The target is an aldehyde-activating protein from Alphaproteobacteria.

Target sequence: MGAAETSTGRCLCGAVQFELSAPPVMTLACHCTGCRRLTGSAYSVTGVYAKSAFAVTEGETVIGALHGEVRHHYCDRCKSWLFTQPPGAEVVNVRTTMLDDPPAAPPFVEIYTSRAFAWALIGAPHSYEEFPSPEAFPQLAAEFGARGD

Starting minibinder: SKKDEKMLKMLLKILKKMLKNIKIVMKIYEEVKEKGDNEELTKMLKEALEVMTEEYTKLQFYVMFRFQ

This is the structural model for those sequences.
């Protein structure tokens, strides 16, 4: 992923489109029961991006799912789950499966493995039965960033 | 759960306040730095910003991971 490159993404129907102007600061798979139900899959796949690098470029989203305060964003037409942006956060969690050219590498972290189907464990470099301690987050982000592409 | 929703609301309120304070200190830091006549205060504000940003970042990621 080169400097000044812009990544694009969209919902299933194309009504909502967005851009990312920087690489993610973290990637994760979440095996929690909520993510399984929201995606209809064994786990959700997320890239964490700086808010300043993220923009919706076409269409508008609606808020869905549980925990409305977290603000999970959907396309109202096709119901694709696109991104999560809580108020007060300077990052946005983006469903990287919605990118036109999604990352080839698997998620760097997997969380809630205690809820995982055994056959769906991805063997991420960092794996947590629930989620990492707050003290671990800066180190994980630094390690991920040092890996580059 | 009802307990999780209350905790989430509190944490989001804290994040907002922390970010607001970081922006305030950043503005003061930039003004003091540009004036250039108080190197000690400039250094103190820079160090304060580093600590404030680190703690904000920890809480931000906790919220993003805990409340998927």
């Amino acid at each position: 992923m080169g400097a000044a490159e812009t990544s694009t993404g969209r919902c299933l129907c194309g009504a909502v489109q967005f851009e990312l102007s920087a690489p993610p600061v973290m990637t994760l798979a979440c095996h929690c029961t909520g993510c399984r139900r929201l995606t209809g899959s064994a786990y959700s796949v997320t890239g964490v991006y700086a808010k300043s690098a993220f923009a919706v470029t076409e269409g508008e989203t609606v808020i869905g799912a549980l925990h409305g305060e977290v603000r999970h964003h959907y396309c109202d037409r096709c119901k694709s789950w696109l991104f999560t942006q809580p108020p007060g956060a300077e990052v946005v969690n983006v469903r990287t499966t919605m990118l036109d050219d999604p990352p080839a590498a698997p998620p760097f972290v997997e969380i809630y493995t205690s809820r995982a189907f055994a056959w769906a464990l991805i063997g991420a470099p960092h794996s947590y039965e629930e989620f990492p301690s707050p003290e671990a987050f800066p180190q994980l982000a630094a390690e991920f960033g040092a890996r580059g592409d | 759960s009802k307990k999780d929703e209350k905790m989430l609301k509190m944490l989001l309120k804290i994040l907002k306040k922390m970010l607001k304070n970081i922006k305030i200190v950043m503005k003061i830091y930039e003004e003091v730095k540009e004036k250039g006549d108080n190197e000690e205060l400039t250094k103190m504000l820079k160090e304060a910003l580093e600590v404030m940003t680190e703690e904000y970042t920890k809480l931000q990621f906790y919220v993003m991971f805990r409340f998927q």

All structures and binding effects here are computed, not measured.

The first mutant carries the binder edits Met64Leu and Phe65Leu. Met64 lies against the target's Pro86, Val91 and Asn93, and Phe65 against a hydrophobic patch including Leu28, Ile111 and Phe137. The predicted effect is neutral, so the starting design remains the parent sequence, on which further edits are made. Leu64 loses Val91, but Leu65 keeps the ring's partners, which may explain the tolerance.

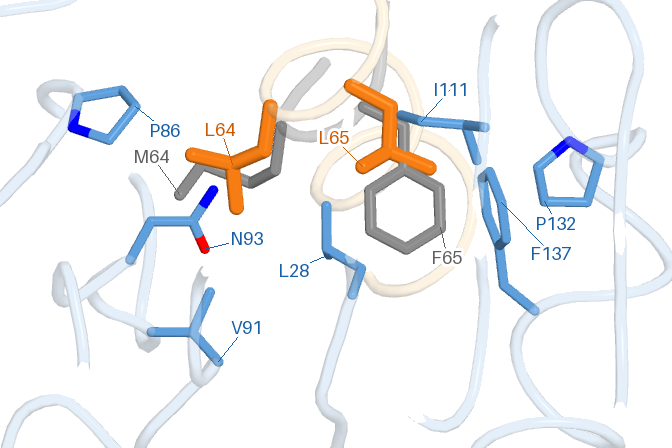
Met64Leu and Phe65Leu (old side chains gray, new orange), with target residues including Leu28, Val91 and Phe137 in blue. The close-ups each come from a single predicted structure, whose polar contacts are dashed; the discussion ignores those that don't recur across predictions.

Next come Lys16Met and Arg66Lys. Lys16, on the first helix, touches target Pro87; Arg66, on the second, touches Phe131. The pair is expected to help and is kept. Lys66 retains Phe131, while Met16 also reaches target Gly88. An uncharged chain may suit this proline-glycine loop, though neither edit is tested alone.

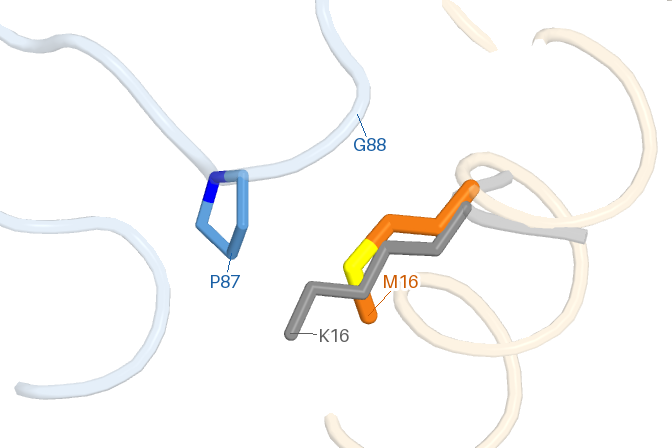
Lys16Met beside target Pro87 and Gly88.

In Tyr56Trp with Thr57Val, the original tyrosine hydrogen-bonds to the target backbone at Gly88 and Glu90, and the threonine has no steady partner. The predicted effect is negative, and the parent sequence stands. Trp56 rests against Ala89 and Glu90 but bonds only to Gly88, and Val57 grazes target Phe137. Binder Gln60 also loses its bond to the target's Val91 backbone, suggesting that added packing poorly replaces hydrogen bonds here.

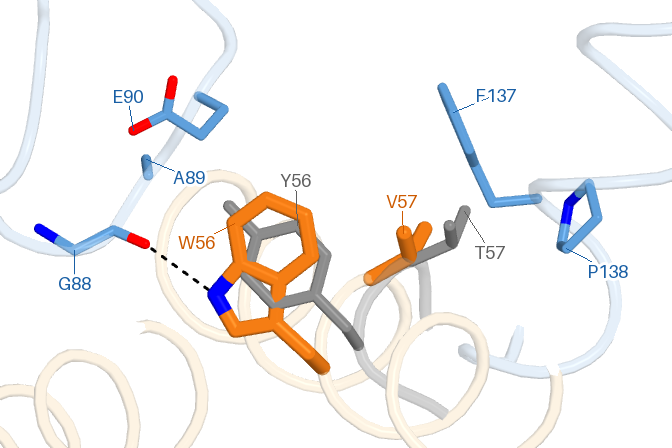
Tyr56Trp and Thr57Val with target Gly88, Glu90 and Phe137.

Leu15Ala and Tyr56Phe alter a leucine covering target Gly88 and Ala89 and the same backbone-bonding tyrosine. They are expected to hurt greatly and are dropped. The binder can no longer be placed reliably on the target. Losing both the leucine's bulk and the tyrosine's hydroxyl plausibly undoes the fit to this loop.

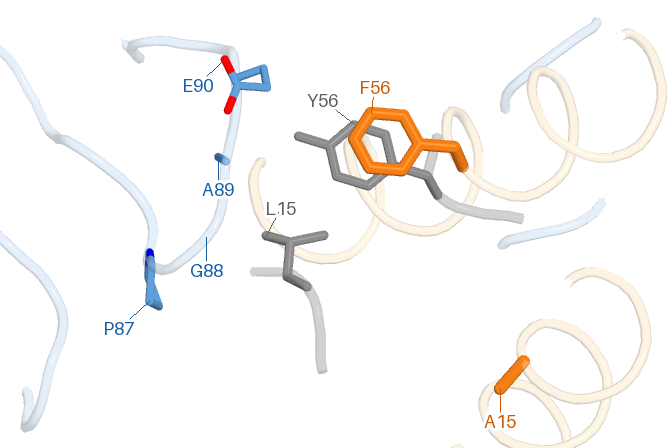
Leu15Ala and Tyr56Phe with the target loop from Pro87 to Glu90.

Another mutant combines Lys9Arg and Glu54Tyr. Lys9 lies along target Glu69, and Glu54 only brushes Pro138. The predicted effect is positive, and both edits enter the parent sequence. Arg9 forms a salt bridge with Glu69, and Tyr54 settles against Pro138, as aromatic rings often do on proline. Binder Lys66 also gains a hydrogen bond to target Tyr112. Any of these could contribute.

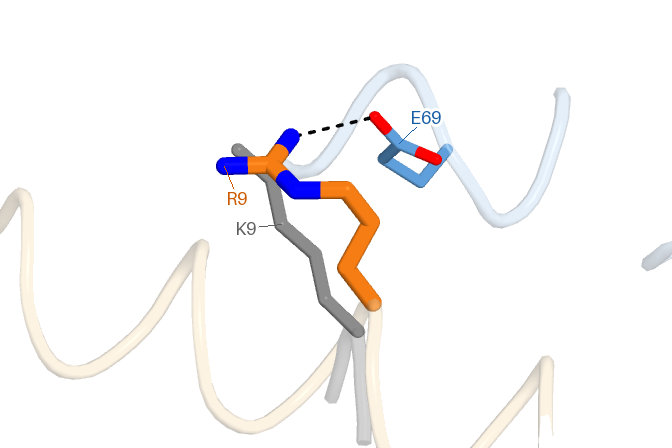
Lys9Arg beside target Glu69.

Now consider Asp4Glu with Leu8Ala. Asp4 has no lasting contact, whereas Leu8 meets target His67, Glu69 and Val70. This mutant is expected to help and is carried forward. Glu4 just reaches His67, and Ala8 hardly meets Val70. Farther away, binder Tyr62 and Gln68 gain target Phe137 and Trp81, respectively. The local contacts do not explain the benefit; perhaps a smaller side chain lets the binder reseat.

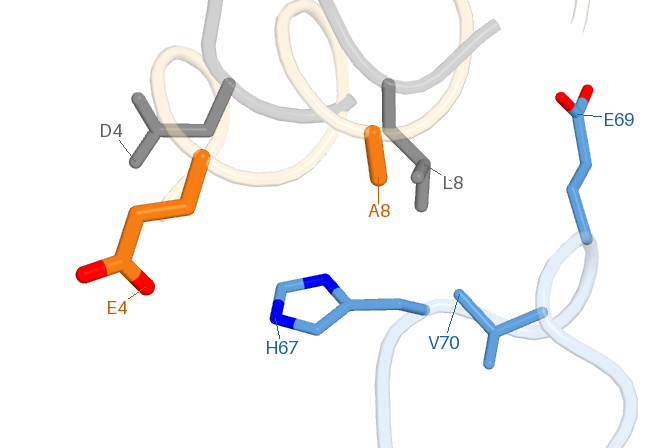
Asp4Glu and Leu8Ala with target His67, Glu69 and Val70.

Leu19His is paired with Phe65Leu. Leu19 touches target Gly88 and Glu90, while Phe65 now spans Met26, Leu28, Val109, Ile111, Phe131, Pro132 and Phe137. The predicted effect is strongly negative, and neither edit stays. His19 hydrogen-bonds to Glu90, but Leu65 reaches only Leu28, Phe131 and Phe137. Unlike in the first mutant, leucine covers less of the patch than the ring does, a likely cost, although histidine may share the blame.

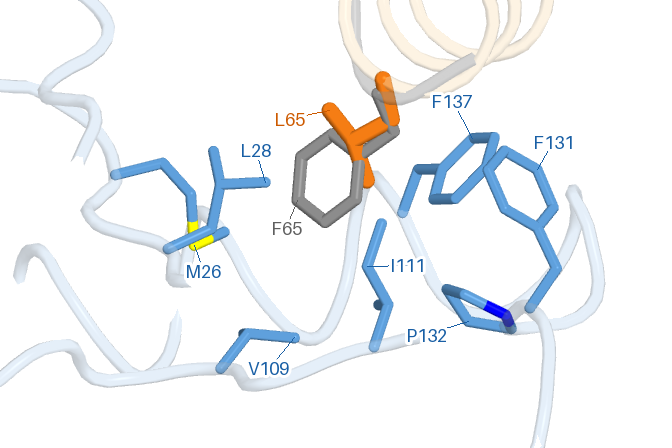
Phe65Leu among target residues including Met26, Leu28, Ile111 and Phe131.

Gln60Glu with Phe65Leu changes that same ring and a glutamine that contacts target Ala89 and bonds to the backbone of Glu90 and Val91. The combination is expected to hurt and is set aside. Glu60 keeps those contacts, but Leu65 again covers less, and binder Gln68 loses target Trp81 and a backbone bond to Asn93. Both the underfilled patch and the new charge may matter.

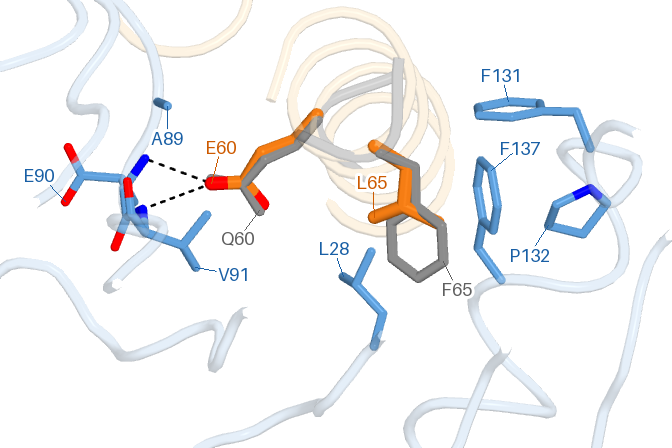
Gln60Glu and Phe65Leu with target Glu90, Val91, Leu28 and Phe137.

Lys6Arg and Met44Gln replace residues with no consistent target contact. The predicted effect is large and negative, so both are discarded. No dependable binding arrangement emerges, and interface contacts do not say why. One possibility is that Met44 supports the binder's own fold, where polar glutamine would fit poorly.

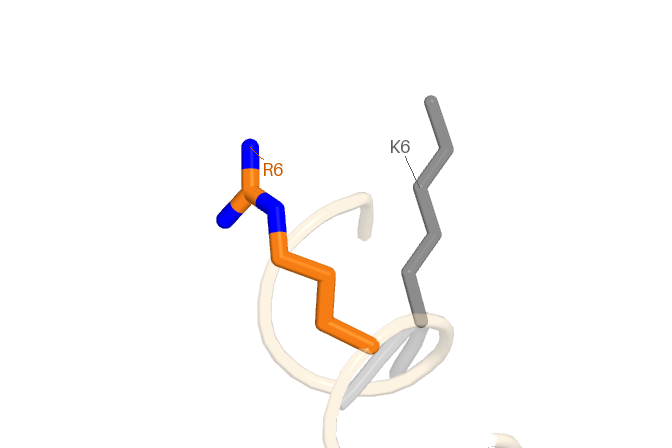
Lys6Arg overlaid on the parent's pose, with no target residue near enough to draw.

Arg9Lys and Leu12Val follow. Both old residues touch target Glu69, and Leu12 also meets Val70 and Pro87. The edits are expected to help and join the parent sequence. Lys9 stays on Glu69, Val12 gives up Val70, and binder Ala8 gains target His67. Smaller side chains may let this helix sit closer. Arginine's salt bridge is already absent in the parent, so reverting may cost little.

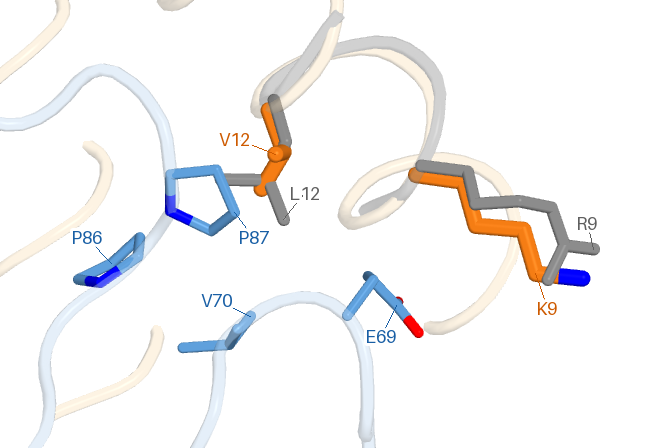
Arg9Lys and Leu12Val near target Glu69, Val70 and Pro87.

With Tyr54Phe and Gln60Glu, the outgoing residues contact target Pro138 and the Ala89 to Val91 stretch, respectively. This mutant is expected to hurt badly and is not kept. Both replacements preserve those contacts, although binder Phe65 loses target Ile111 and binder Gln68 its bond to Thr46. Since both Glu60 mutants fare poorly, a negative charge near backbone carbonyls and target Glu90 is suspect, but the missing hydroxyl could also count.

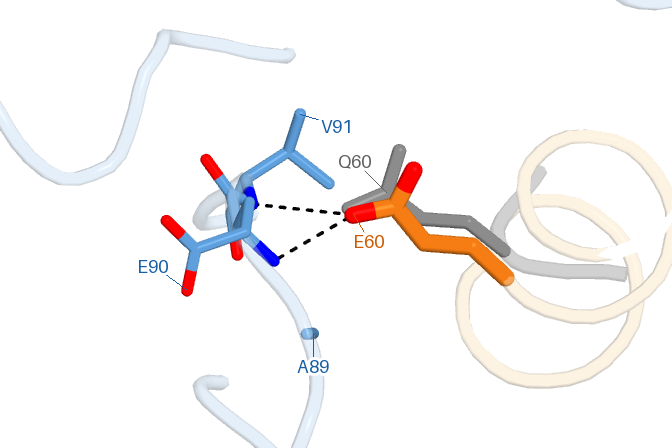
Gln60Glu beside target Ala89, Glu90 and Val91.

Glu4Lys and Lys9Arg change a glutamate that skims target His67 and a lysine resting on Glu69. The predicted effect is negative, leaving the parent sequence unchanged. Lys4 lies against His67, and Arg9 meets Glu69 without a salt bridge. Binder Ala8 loses His67 and binder Phe61 loses target Met26 and Ala141, so a shifted fit may be responsible.

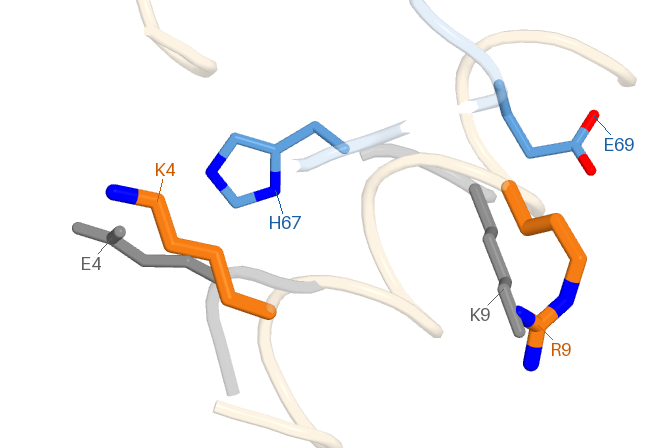
Glu4Lys and Lys9Arg with target His67 and Glu69.

Leu19His and Tyr56Arg both concern target Gly88 and Glu90, which the leucine covers and the tyrosine hydrogen-bonds. They are expected to hurt and are rejected. His19 bonds to Glu90, but Arg56 scarcely reaches it and makes neither backbone bond. A complementary charge apparently cannot stand in for a well-placed hydroxyl.

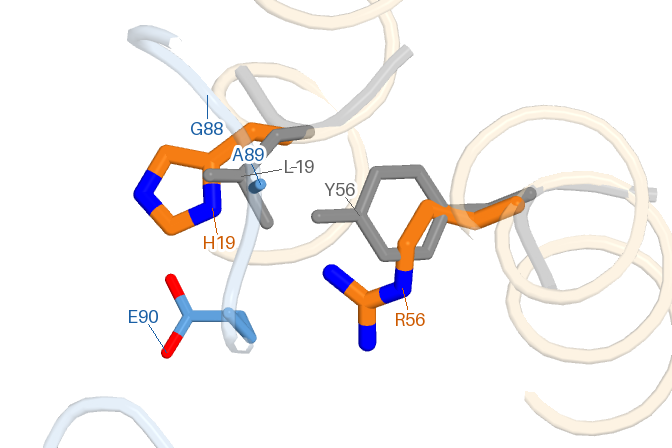
Leu19His and Tyr56Arg along target Gly88, Ala89 and Glu90.

Take Tyr62Trp with Met64Phe. Tyr62 contacts target Phe131 and Phe137; Met64 lies against Pro86 and Val91 to Asn93, its backbone bonded to Asn93. The predicted effect is strongly negative, and both are dropped. Trp62 adds target Pro134, while Phe64 turns toward Leu28, Thr46 and Val48 and loses the backbone bond. The rigid ring probably cannot fit where methionine, or earlier leucine, does, though tryptophan's bulk may contribute.

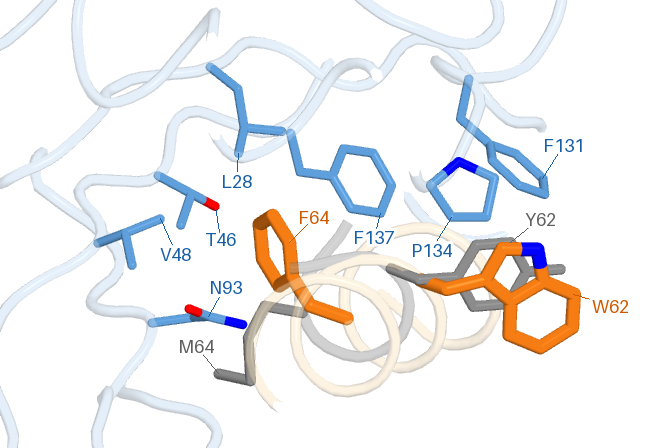
Tyr62Trp and Met64Phe with target Leu28, Asn93, Phe131 and Pro134.

Leu19Ile and Tyr62His replace the leucine on target Gly88 and Glu90 and the tyrosine on Phe131 and Phe137. They are expected to hurt severely, so the parent sequence holds. Ile19 keeps its partners, but His62 loses Phe137, and binder Phe61 leaves target Met26 and Ala141. A smaller, more polar ring may suit this aromatic surface poorly.

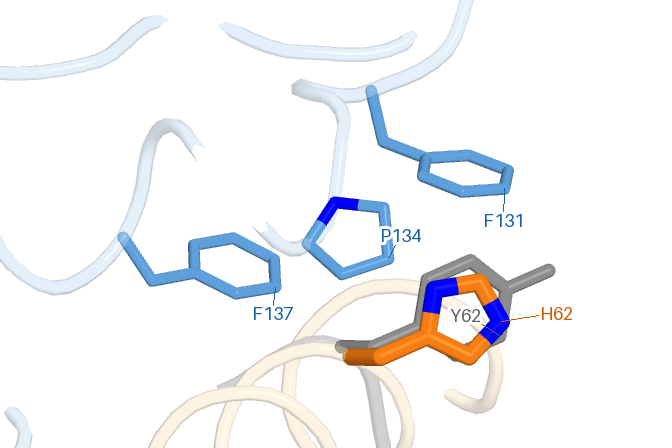
Tyr62His near target Phe131, Pro134 and Phe137.

Leu19Lys with Phe67Leu alters that same leucine and a phenylalanine lying on target His67 and Val70, its backbone bonded to His72. The predicted effect is sharply negative, and neither is adopted. Lys19 forms a salt bridge with target Glu90 but approaches the target's Lys51, while Leu67 loses His67. Repulsion and reduced packing may outweigh the new bridge.

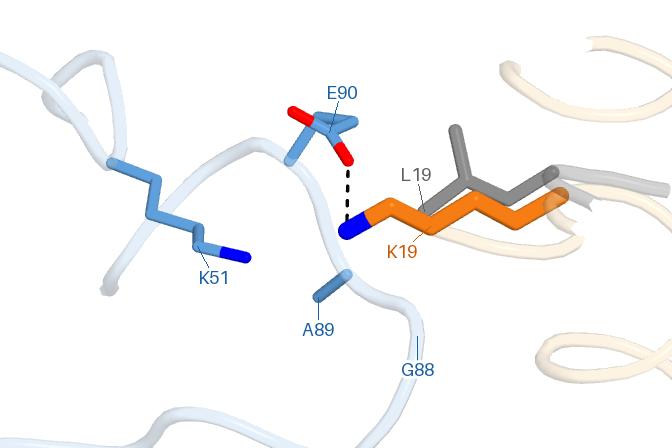
Leu19Lys with target Lys51, Gly88 and Glu90.

The best design carries Asp4Glu, Leu8Ala, Leu12Val, Lys16Met, Glu54Tyr and Arg66Lys, and is predicted to be far better than the start.

Final sequence: SKKEEKMAKMLVKILMKMLKNIKIVMKIYEEVKEKGDNEELTKMLKEALEVMTYEYTKLQFYVMFKFQ

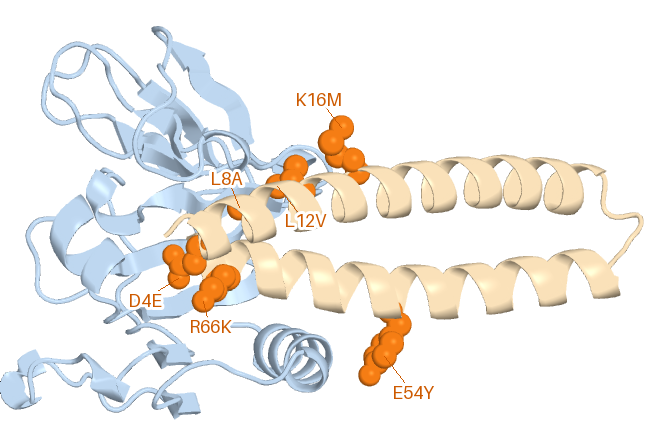
The final complex, with the target pale blue, the binder pale orange and side chains that differ from the start as orange spheres.

Against this target, the predictions favor a second helix that combines hydrophobic cover with precise hydrogen bonds. Binder Phe61, Tyr62 and Phe65 cover the surface around target Phe137, with Tyr54 on Pro138 and Phe67 on His67 and Val70. Binder Tyr56 and neutral Gln60 bond to the target backbone between Gly88 and Val91, flexible Met64 fits beside Asn93, and Gln68 bonds to Ser44 and Thr46. On the first helix, they favor small side chains at 8 and 12 and nonpolar ones at 15, 16 and 19.

Because the edits come in pairs, individual warnings are tentative. Still, the predictions disfavor replacing binder Tyr56, charging position 60, putting a ring at 64, resizing the aromatics at 62, 65 and 67, and assuming that residues outside the interface are free to change.